The target is the hydrogenase maturation factor HypA, from the PVC group: MHEMSIAIEIVHQAERIAREHQASRVDEIEVEVGVMQQVVHEALHLAFEAAVEQTWLQGVKLRITEEPLAAICDDCQNTFTPQIDCFVCPRCGQANARITAGDQILLKSMVCQTPEETAES

The starting binder is a nanobody: QVQLQESGGGLVQAGGSLRLSCAAAGRISSTLLMGWFRQAPGKEREFVGTMFWNGGRTYYADSVKGRFIISRDNAKNTVYLQMNSLKPEDTAVYYCAALARLDDAPEHYIYWGQGTQVTVSS

Backbone model:
């Protein structure tokens, strides 16, 4: 997955959420990146800056955090951290697991301003 | 449903080479990793090597490092295993594995191929 494609998707989601909340400004976006995505954080920052250039989101702060890997064995329900060299459950030895964390890129939070929020009474 | 199809197995003399391929078919929305495992008769399935789909970084078992090379074709969701300097100890059924998510599935799962036999004669 290319960091520019990720950045464009983040901007698209941020714009949708800001519109739904009637935001006049977005101050900060927090993105959680799963370790399995193999994202280079510096490259994502650069791609994000390019993606917001000359838009109303220009200047927004991007904060990237990393989501650790987790899985659950479907055979014995053991939760574990799979290694790239071992996809088997360390408890029962079966190779039947699903990934429960560390496999996605999520927009976790946004700090927004709205016209009503900035008004004084 | 993901189907993994291995090909390229066969009989080869020690010191020879083979190239395995594994193509992922089906409605895949995300591939995170593809790789190779093997199982010799009477032994547990063991790791051979994997490649992360984003960035292409590879990892290998010590027993094959320097002899086996993983490569891919992103457009075809296909991973390859070039096996050089083969030894009788490399005789096994080779399985392709993928960590992937289908179009309408909520999660990534581990998918396995049916395996292809590699036999290295002395």
């Amino acid at each position: 997955m290319h960091e520019m494609s990720i950045a464009i998707e983040i901007v698209h989601q941020a714009e949708r959420i800001a519109r739904e909340h009637q935001a006049s400004r977005v101050d900060e976006i927090e993105v959680e990146v799963g370790v399995m995505q193999q994202v280079v954080h510096e490259a994502l920052h650069l791609a994000f800056e390019a993606a917001v250039e000359q838009t109303w989101l220009q200047g927004v702060k991007l904060r990237i955090t990393e989501e650790p890997l987790a899985a659950i064995c479907d055979d014995c329900q053991n939760t574990f951290t799979p290694q790239i060299d071992c996809f088997v459950c360390p408890r029962c030895g079966q190779a039947n697991a699903r990934i429960t964390a560390g496999d996605q890129i999520l927009l976790k939070s946004m700090v927004c301003q709205t016209p009503e929020e900035t008004a004084e009474s | 449903q993901v189907q993994l199809q291995e090909s390229g197995g066969g009989l080869v003399q020690a010191g020879g080479s083979l190239r395995l391929s594994c193509a992922a078919a089906g409605r895949i929305s995300s591939t995170l990793l593809m790789g190779w495992f093997r199982q010799a008769p009477g032994k547990e399935r063991e790791f051979v090597g994997t490649m992360f789909w984003n960035g292409g970084r590879t990892y290998y078992a010590d027993s094959v490092k320097g002899r086996f090379i993983i490569s891919r074709d992103n457009a075809k969701n296909t991973v390859y295993l070039q096996m050089n300097s083969l030894k009788p100890e490399d005789t096994a059924v080779y399985y392709c594995a993928a960590l992937a998510r289908l179009d309408d599935a909520p999660e990534h799962y581990i998918y396995w191929g049916q395996g292809t036999q590699v036999t290295v004669s002395s």

The nanobody covers a hydrophobic patch made of the target's Met36, Ile84, Phe87 and Ile99, with polar Gln38, Arg98 and Asp103 nearby. Residues are numbered sequentially along each chain, not by an antibody scheme. Every structure and every shift in binding here is predicted, not measured. Each step is compared with the reference, the best design so far.

## Position 54

What is the expected effect of Asn54Val, in CDR2? Essentially none. The binder's asparagine hydrogen-bonds to the backbone of the target's Gln38, whereas valine rests against the target's His2. One contact may simply offset the other, and the reference stands.

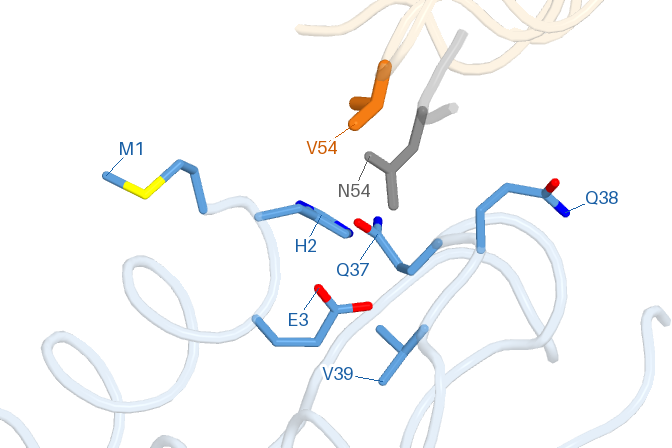
Asn54Val near the target's His2 and Gln38, with the old side chain gray, the new one orange and target residues blue. Here and below, any dashes link polar atoms that lie close in one sampled model; the text counts only contacts that most of the models share.

## Position 52

Would Phe52Ile, also in CDR2, be a gain or a loss? A predicted loss. The ring lies across the target's Met36, Gln38 and Ile84, and with isoleucine no reliable bound arrangement emerges. A smaller, branched side chain probably cannot span that surface, so Phe52 stays.

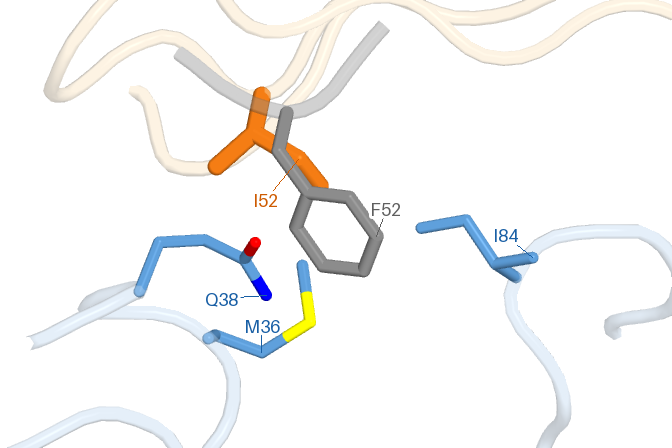
Phe52Ile with the target's Met36, Gln38 and Ile84.

## Position 109

Does Tyr109Arg, in CDR3, improve, impair or maintain binding? It likely improves it. Tyrosine only leans on the target's Arg98. Arginine keeps that contact and adds a salt bridge to Asp74 and a hydrogen bond to Asn96, which apparently outweigh having two positive charges close together. This becomes the reference.

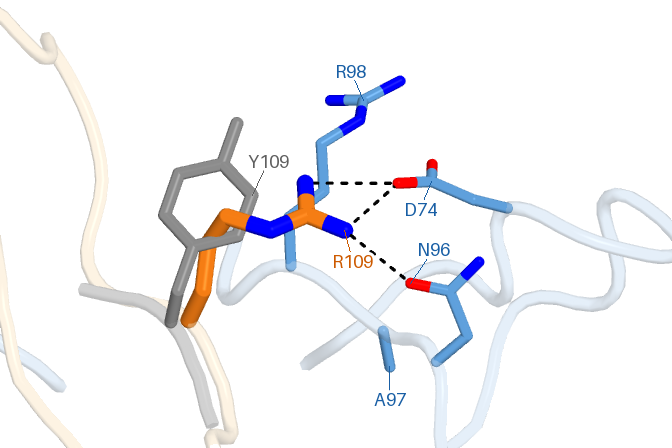
Tyr109Arg among the target's Asp74, Asn96, Ala97 and Arg98.

## Position 57

Suppose we order Arg57Asn: should it bind better or worse than the reference? Neither; the prediction is about the same. In the current reference this CDR2 arginine only grazes the target's Gln38, while asparagine hydrogen-bonds to it. The bond brings no evident advantage, and Arg57 remains.

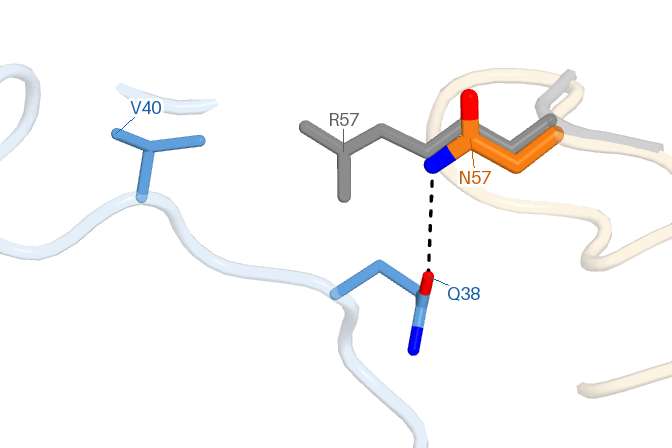
Arg57Asn beside the target's Gln38 and Val40.

## Positions 54, 57 and 107

Which way does binding move with Asn54Gly, Arg57Pro and Glu107Tyr together? Sharply downward, by prediction. In the reference, Asn54 now touches the target's His2 and hydrogen-bonds to Gln37, Arg57 brushes Gln38, and Glu107 in CDR3 lies against Arg98. The variant cannot be placed with confidence and is dropped. Glycine and proline may disturb CDR2, and tyrosine removes a favorable charge, but we cannot separate these effects.

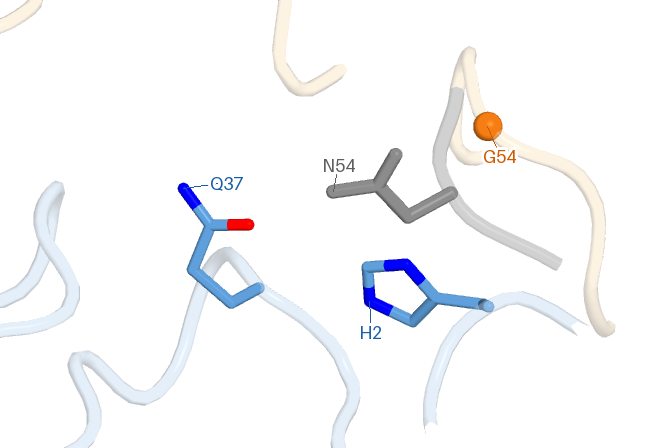
Asn54Gly, with the variant laid onto the earlier design's pose, near the target's His2 and Gln37.

## Position 52 again

What is the verdict on Phe52Leu? Unfavorable, with weaker binding predicted. Leucine keeps the target's Gln38 and Ile84 but loses Met36, and the binder's framework Phe37 comes away from the target's Phe87. Two aliphatic replacements have now fallen short, suggesting that the ring's breadth matters. We keep phenylalanine.

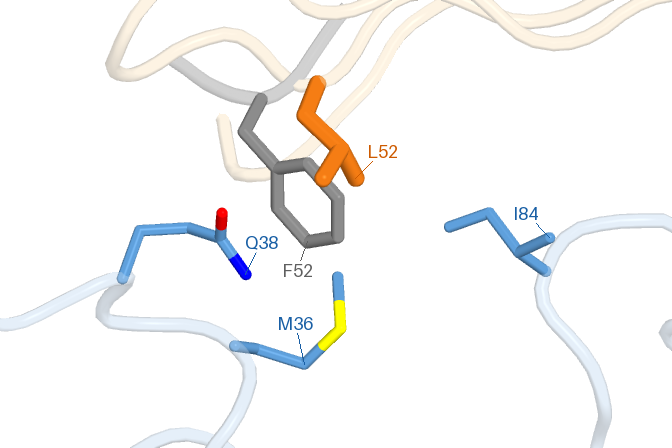
Phe52Leu with the target's Met36, Gln38 and Ile84.

## Positions 55, 99 and 108

What should we expect from Gly55Thr, Leu99Ile and His108Arg together? They are expected to enhance binding. In CDR2, threonine reaches the target's His2, where glycine has no steady partner. In CDR3, the binder's residue 99 trades Met36 for Phe87 while still touching the target's own Ile99.

Arg108 preserves histidine's backbone pairing with the target's Ile99 and its packing there and on Asp103. It also replaces a hydrogen bond to Asp103 with a salt bridge and a bond to that residue's backbone. Elsewhere, the binder's Leu32 leaves Asp103 and Leu33 leaves Met36, while Arg109's charge no longer crowds Arg98. The charge pairing plausibly helps, but the credit belongs to the trio, which enters the reference together.

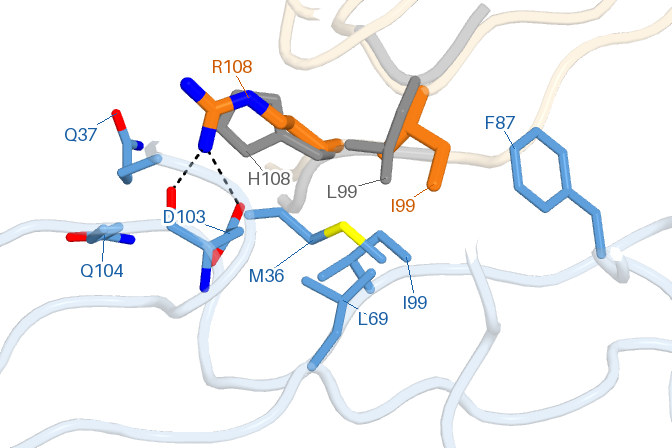
His108Arg and Leu99Ile near the target's Met36, Phe87, Ile99 and Asp103.

## Positions 50, 52 and 57

Do Thr50Arg, Phe52Leu and Arg57Leu add up to a gain or a loss? A large predicted loss. In the reference, Thr50 and Phe52 both sit on the target's Ile84, Phe52 also covers Met36 and Gln38, and Arg57 skims Gln38. The variant yields no trustworthy complex and is set aside. Phe52Leu is already unfavorable alone, and a bulky charge beside Ile84 may compound it.

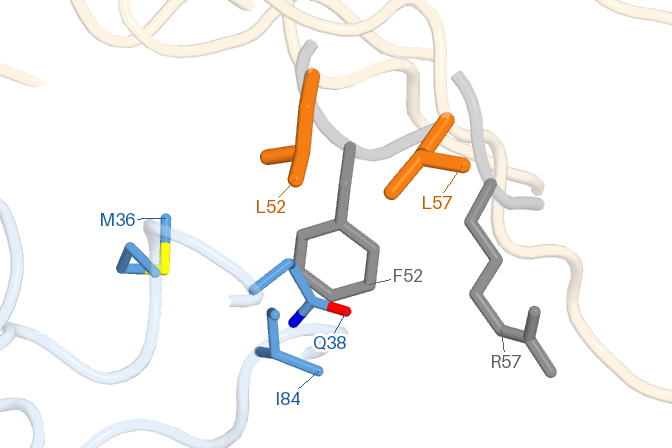
Phe52Leu and Arg57Leu with the target's Met36, Gln38 and Ile84.

## Positions 99, 108 and 109

Would Ile99Pro, Arg108Asn and Arg109Leu improve, impair or maintain binding? They likely impair it severely. These changes remove the arginines that pair with the target's Asp103 and Asp74, and put a backbone-restricting proline where CDR3 meets Phe87. No dependable binding mode is found. Any of the three could be responsible, and none is kept.

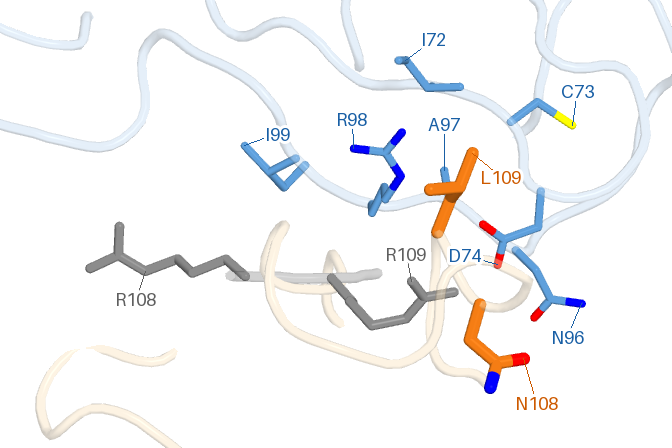
Arg109Leu and Arg108Asn, with the variant laid onto the earlier design's pose, near the target's Asp74, Arg98 and Ile99.

## Position 59

If we make Tyr59Ser, in CDR2, does it bind better or worse? About the same, as modelled. Tyrosine rests on the target's Ile84 and serine scarcely reaches it, while the binder's Leu33 regains Met36. The ring seems dispensable, perhaps because other binder residues also cover Ile84. The reference is unchanged.

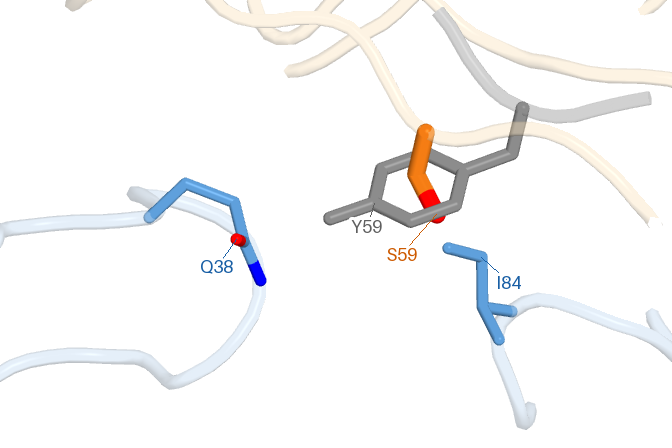
Tyr59Ser beside the target's Gln38 and Ile84.

## Position 97

In which direction does Ala97Trp, in CDR3, take binding? Downward, in the prediction. Both side chains touch the target's Phe87, but with tryptophan the binder's Leu33 and Trp112 lose that ring, and Ile110 loses Pro82. The extra bulk appears to displace its neighbors, so alanine stays.

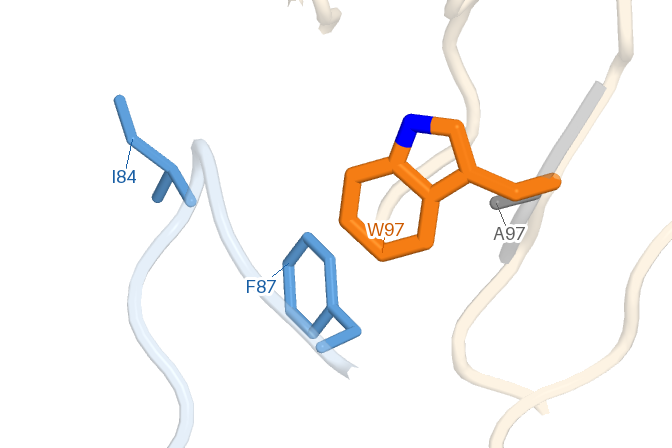
Ala97Trp with the target's Ile84 and Phe87.

## Position 59 again

How should we judge Tyr59Phe? Neutral, with predicted binding much as before. Without the hydroxyl, the ring still meets the target's Ile84 and also touches Gln38. As with serine, the position looks tolerant, and tyrosine is retained.

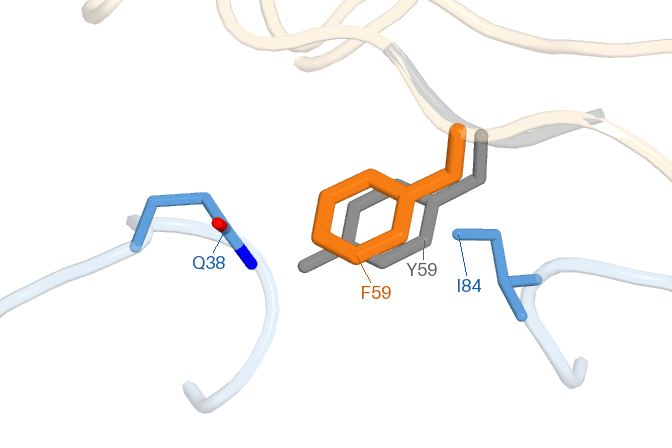
Tyr59Phe beside the target's Gln38 and Ile84.

## Position 32

What effect do we expect from Leu32Ser, in CDR1? It is expected to diminish binding. Serine gives up leucine's packing on the target's Met36 for a hydrogen bond to Asp103. The binder's Leu33 picks up Met36, but Arg108 loses its bond to the Asp103 backbone and Ile110 slips off Pro82. The new polar contact seems a poor exchange, and Leu32 stays.

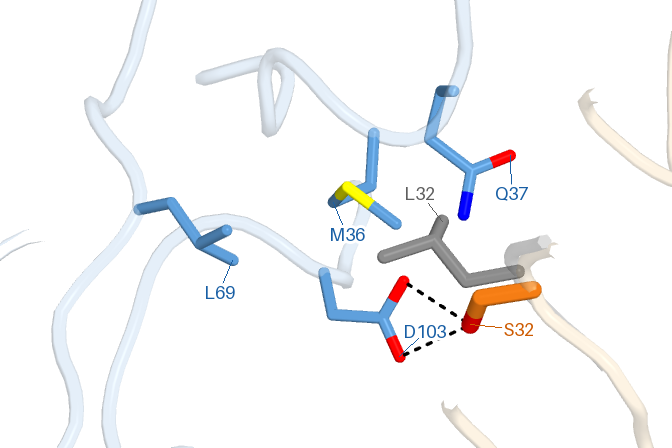
Leu32Ser near the target's Met36, Gln37, Leu69 and Asp103.

## Position 32 again

Is Leu32Val a gain or a loss? A loss, by prediction. Valine still touches the target's Met36, and the binder's Leu33 joins it, so the contacts do not explain the drop. Since both shorter residues fare worse, leucine's reach may matter, and we keep it.

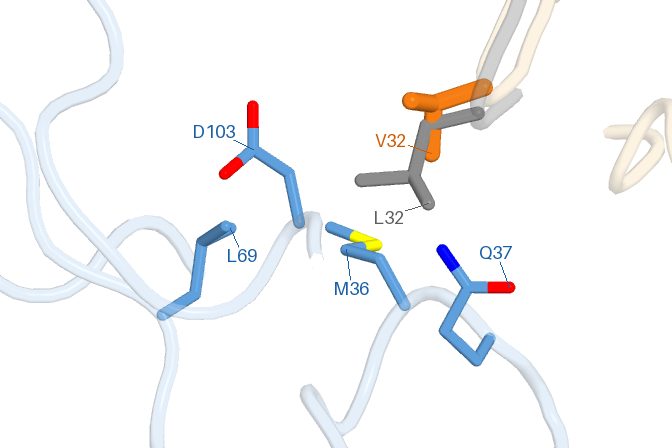
Leu32Val near the target's Met36, Gln37, Leu69 and Asp103.

## Position 54 again

Does Asn54Arg improve, impair or maintain binding? It likely improves it. Asparagine touches the target's His2 and hydrogen-bonds to Gln37. Arginine forms a salt bridge with Glu3, lies against Met1 and Val39, and hydrogen-bonds to the backbones of Met1, Gln37 and Gln38. Its own backbone pairs with that of Met1, and the binder's Arg57 regains a hydrogen bond to Gln38. Length and charge probably let arginine use a site where valine makes no difference. This becomes the reference.

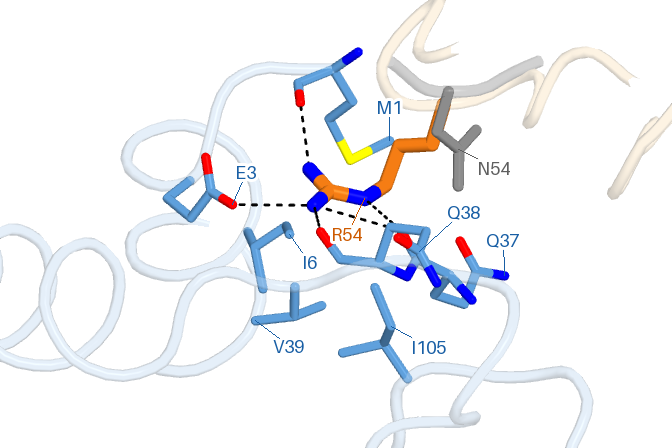
Asn54Arg among the target's Met1, Glu3, Gln37, Gln38 and Val39.

## What the target wants

The best design carries Asn54Arg, Gly55Thr, Leu99Ile, His108Arg and Tyr109Arg. It has a confidently modelled interface and is predicted to bind far better than the start.

Its sequence is: QVQLQESGGGLVQAGGSLRLSCAAAGRISSTLLMGWFRQAPGKEREFVGTMFWRTGRTYYADSVKGRFIISRDNAKNTVYLQMNSLKPEDTAVYYCAAIARLDDAPERRIYWGQGTQVTVSS

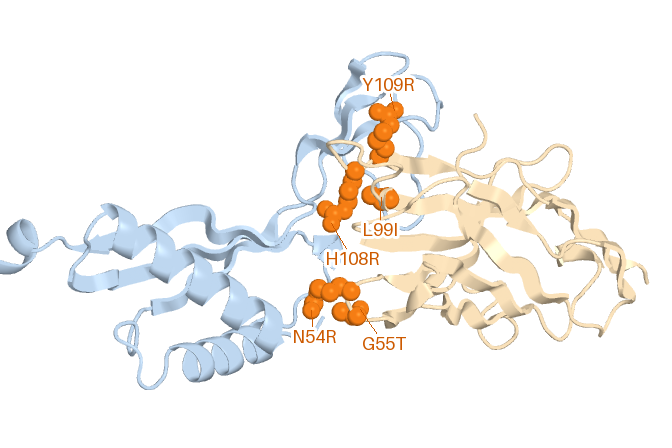
The final complex, with the target pale blue, the binder pale orange and side chains that differ from the start as orange spheres.

The predictions favor a closely fitted hydrophobic center. The binder's Phe52 spans the target's Met36, Gln38 and Ile84, and Leu32 lies on Met36, Gln37 and Leu69. A small Ala97 leaves room for the binder's Leu33, Phe37, Ile99, Ile110 and Trp112 around the target's Phe87, while CDR3 pairs backbone to backbone with the target's strand at Ala97 and Ile99.

Around that center, they favor long, positive side chains that reach the target's acids: Arg54 to Glu3, Arg109 to Asp74 and Arg108 to Asp103, though Arg108 is never tested alone. The binder's Glu107 complements the target's Arg98. Position 59 tolerates serine or phenylalanine, and position 57 tolerates asparagine.

They disfavor shortening Leu32, replacing Phe52 with an aliphatic residue and crowding position 97. The combinations that put proline in a binding loop or arginine at position 50 also fare very poorly, though no single change can be blamed.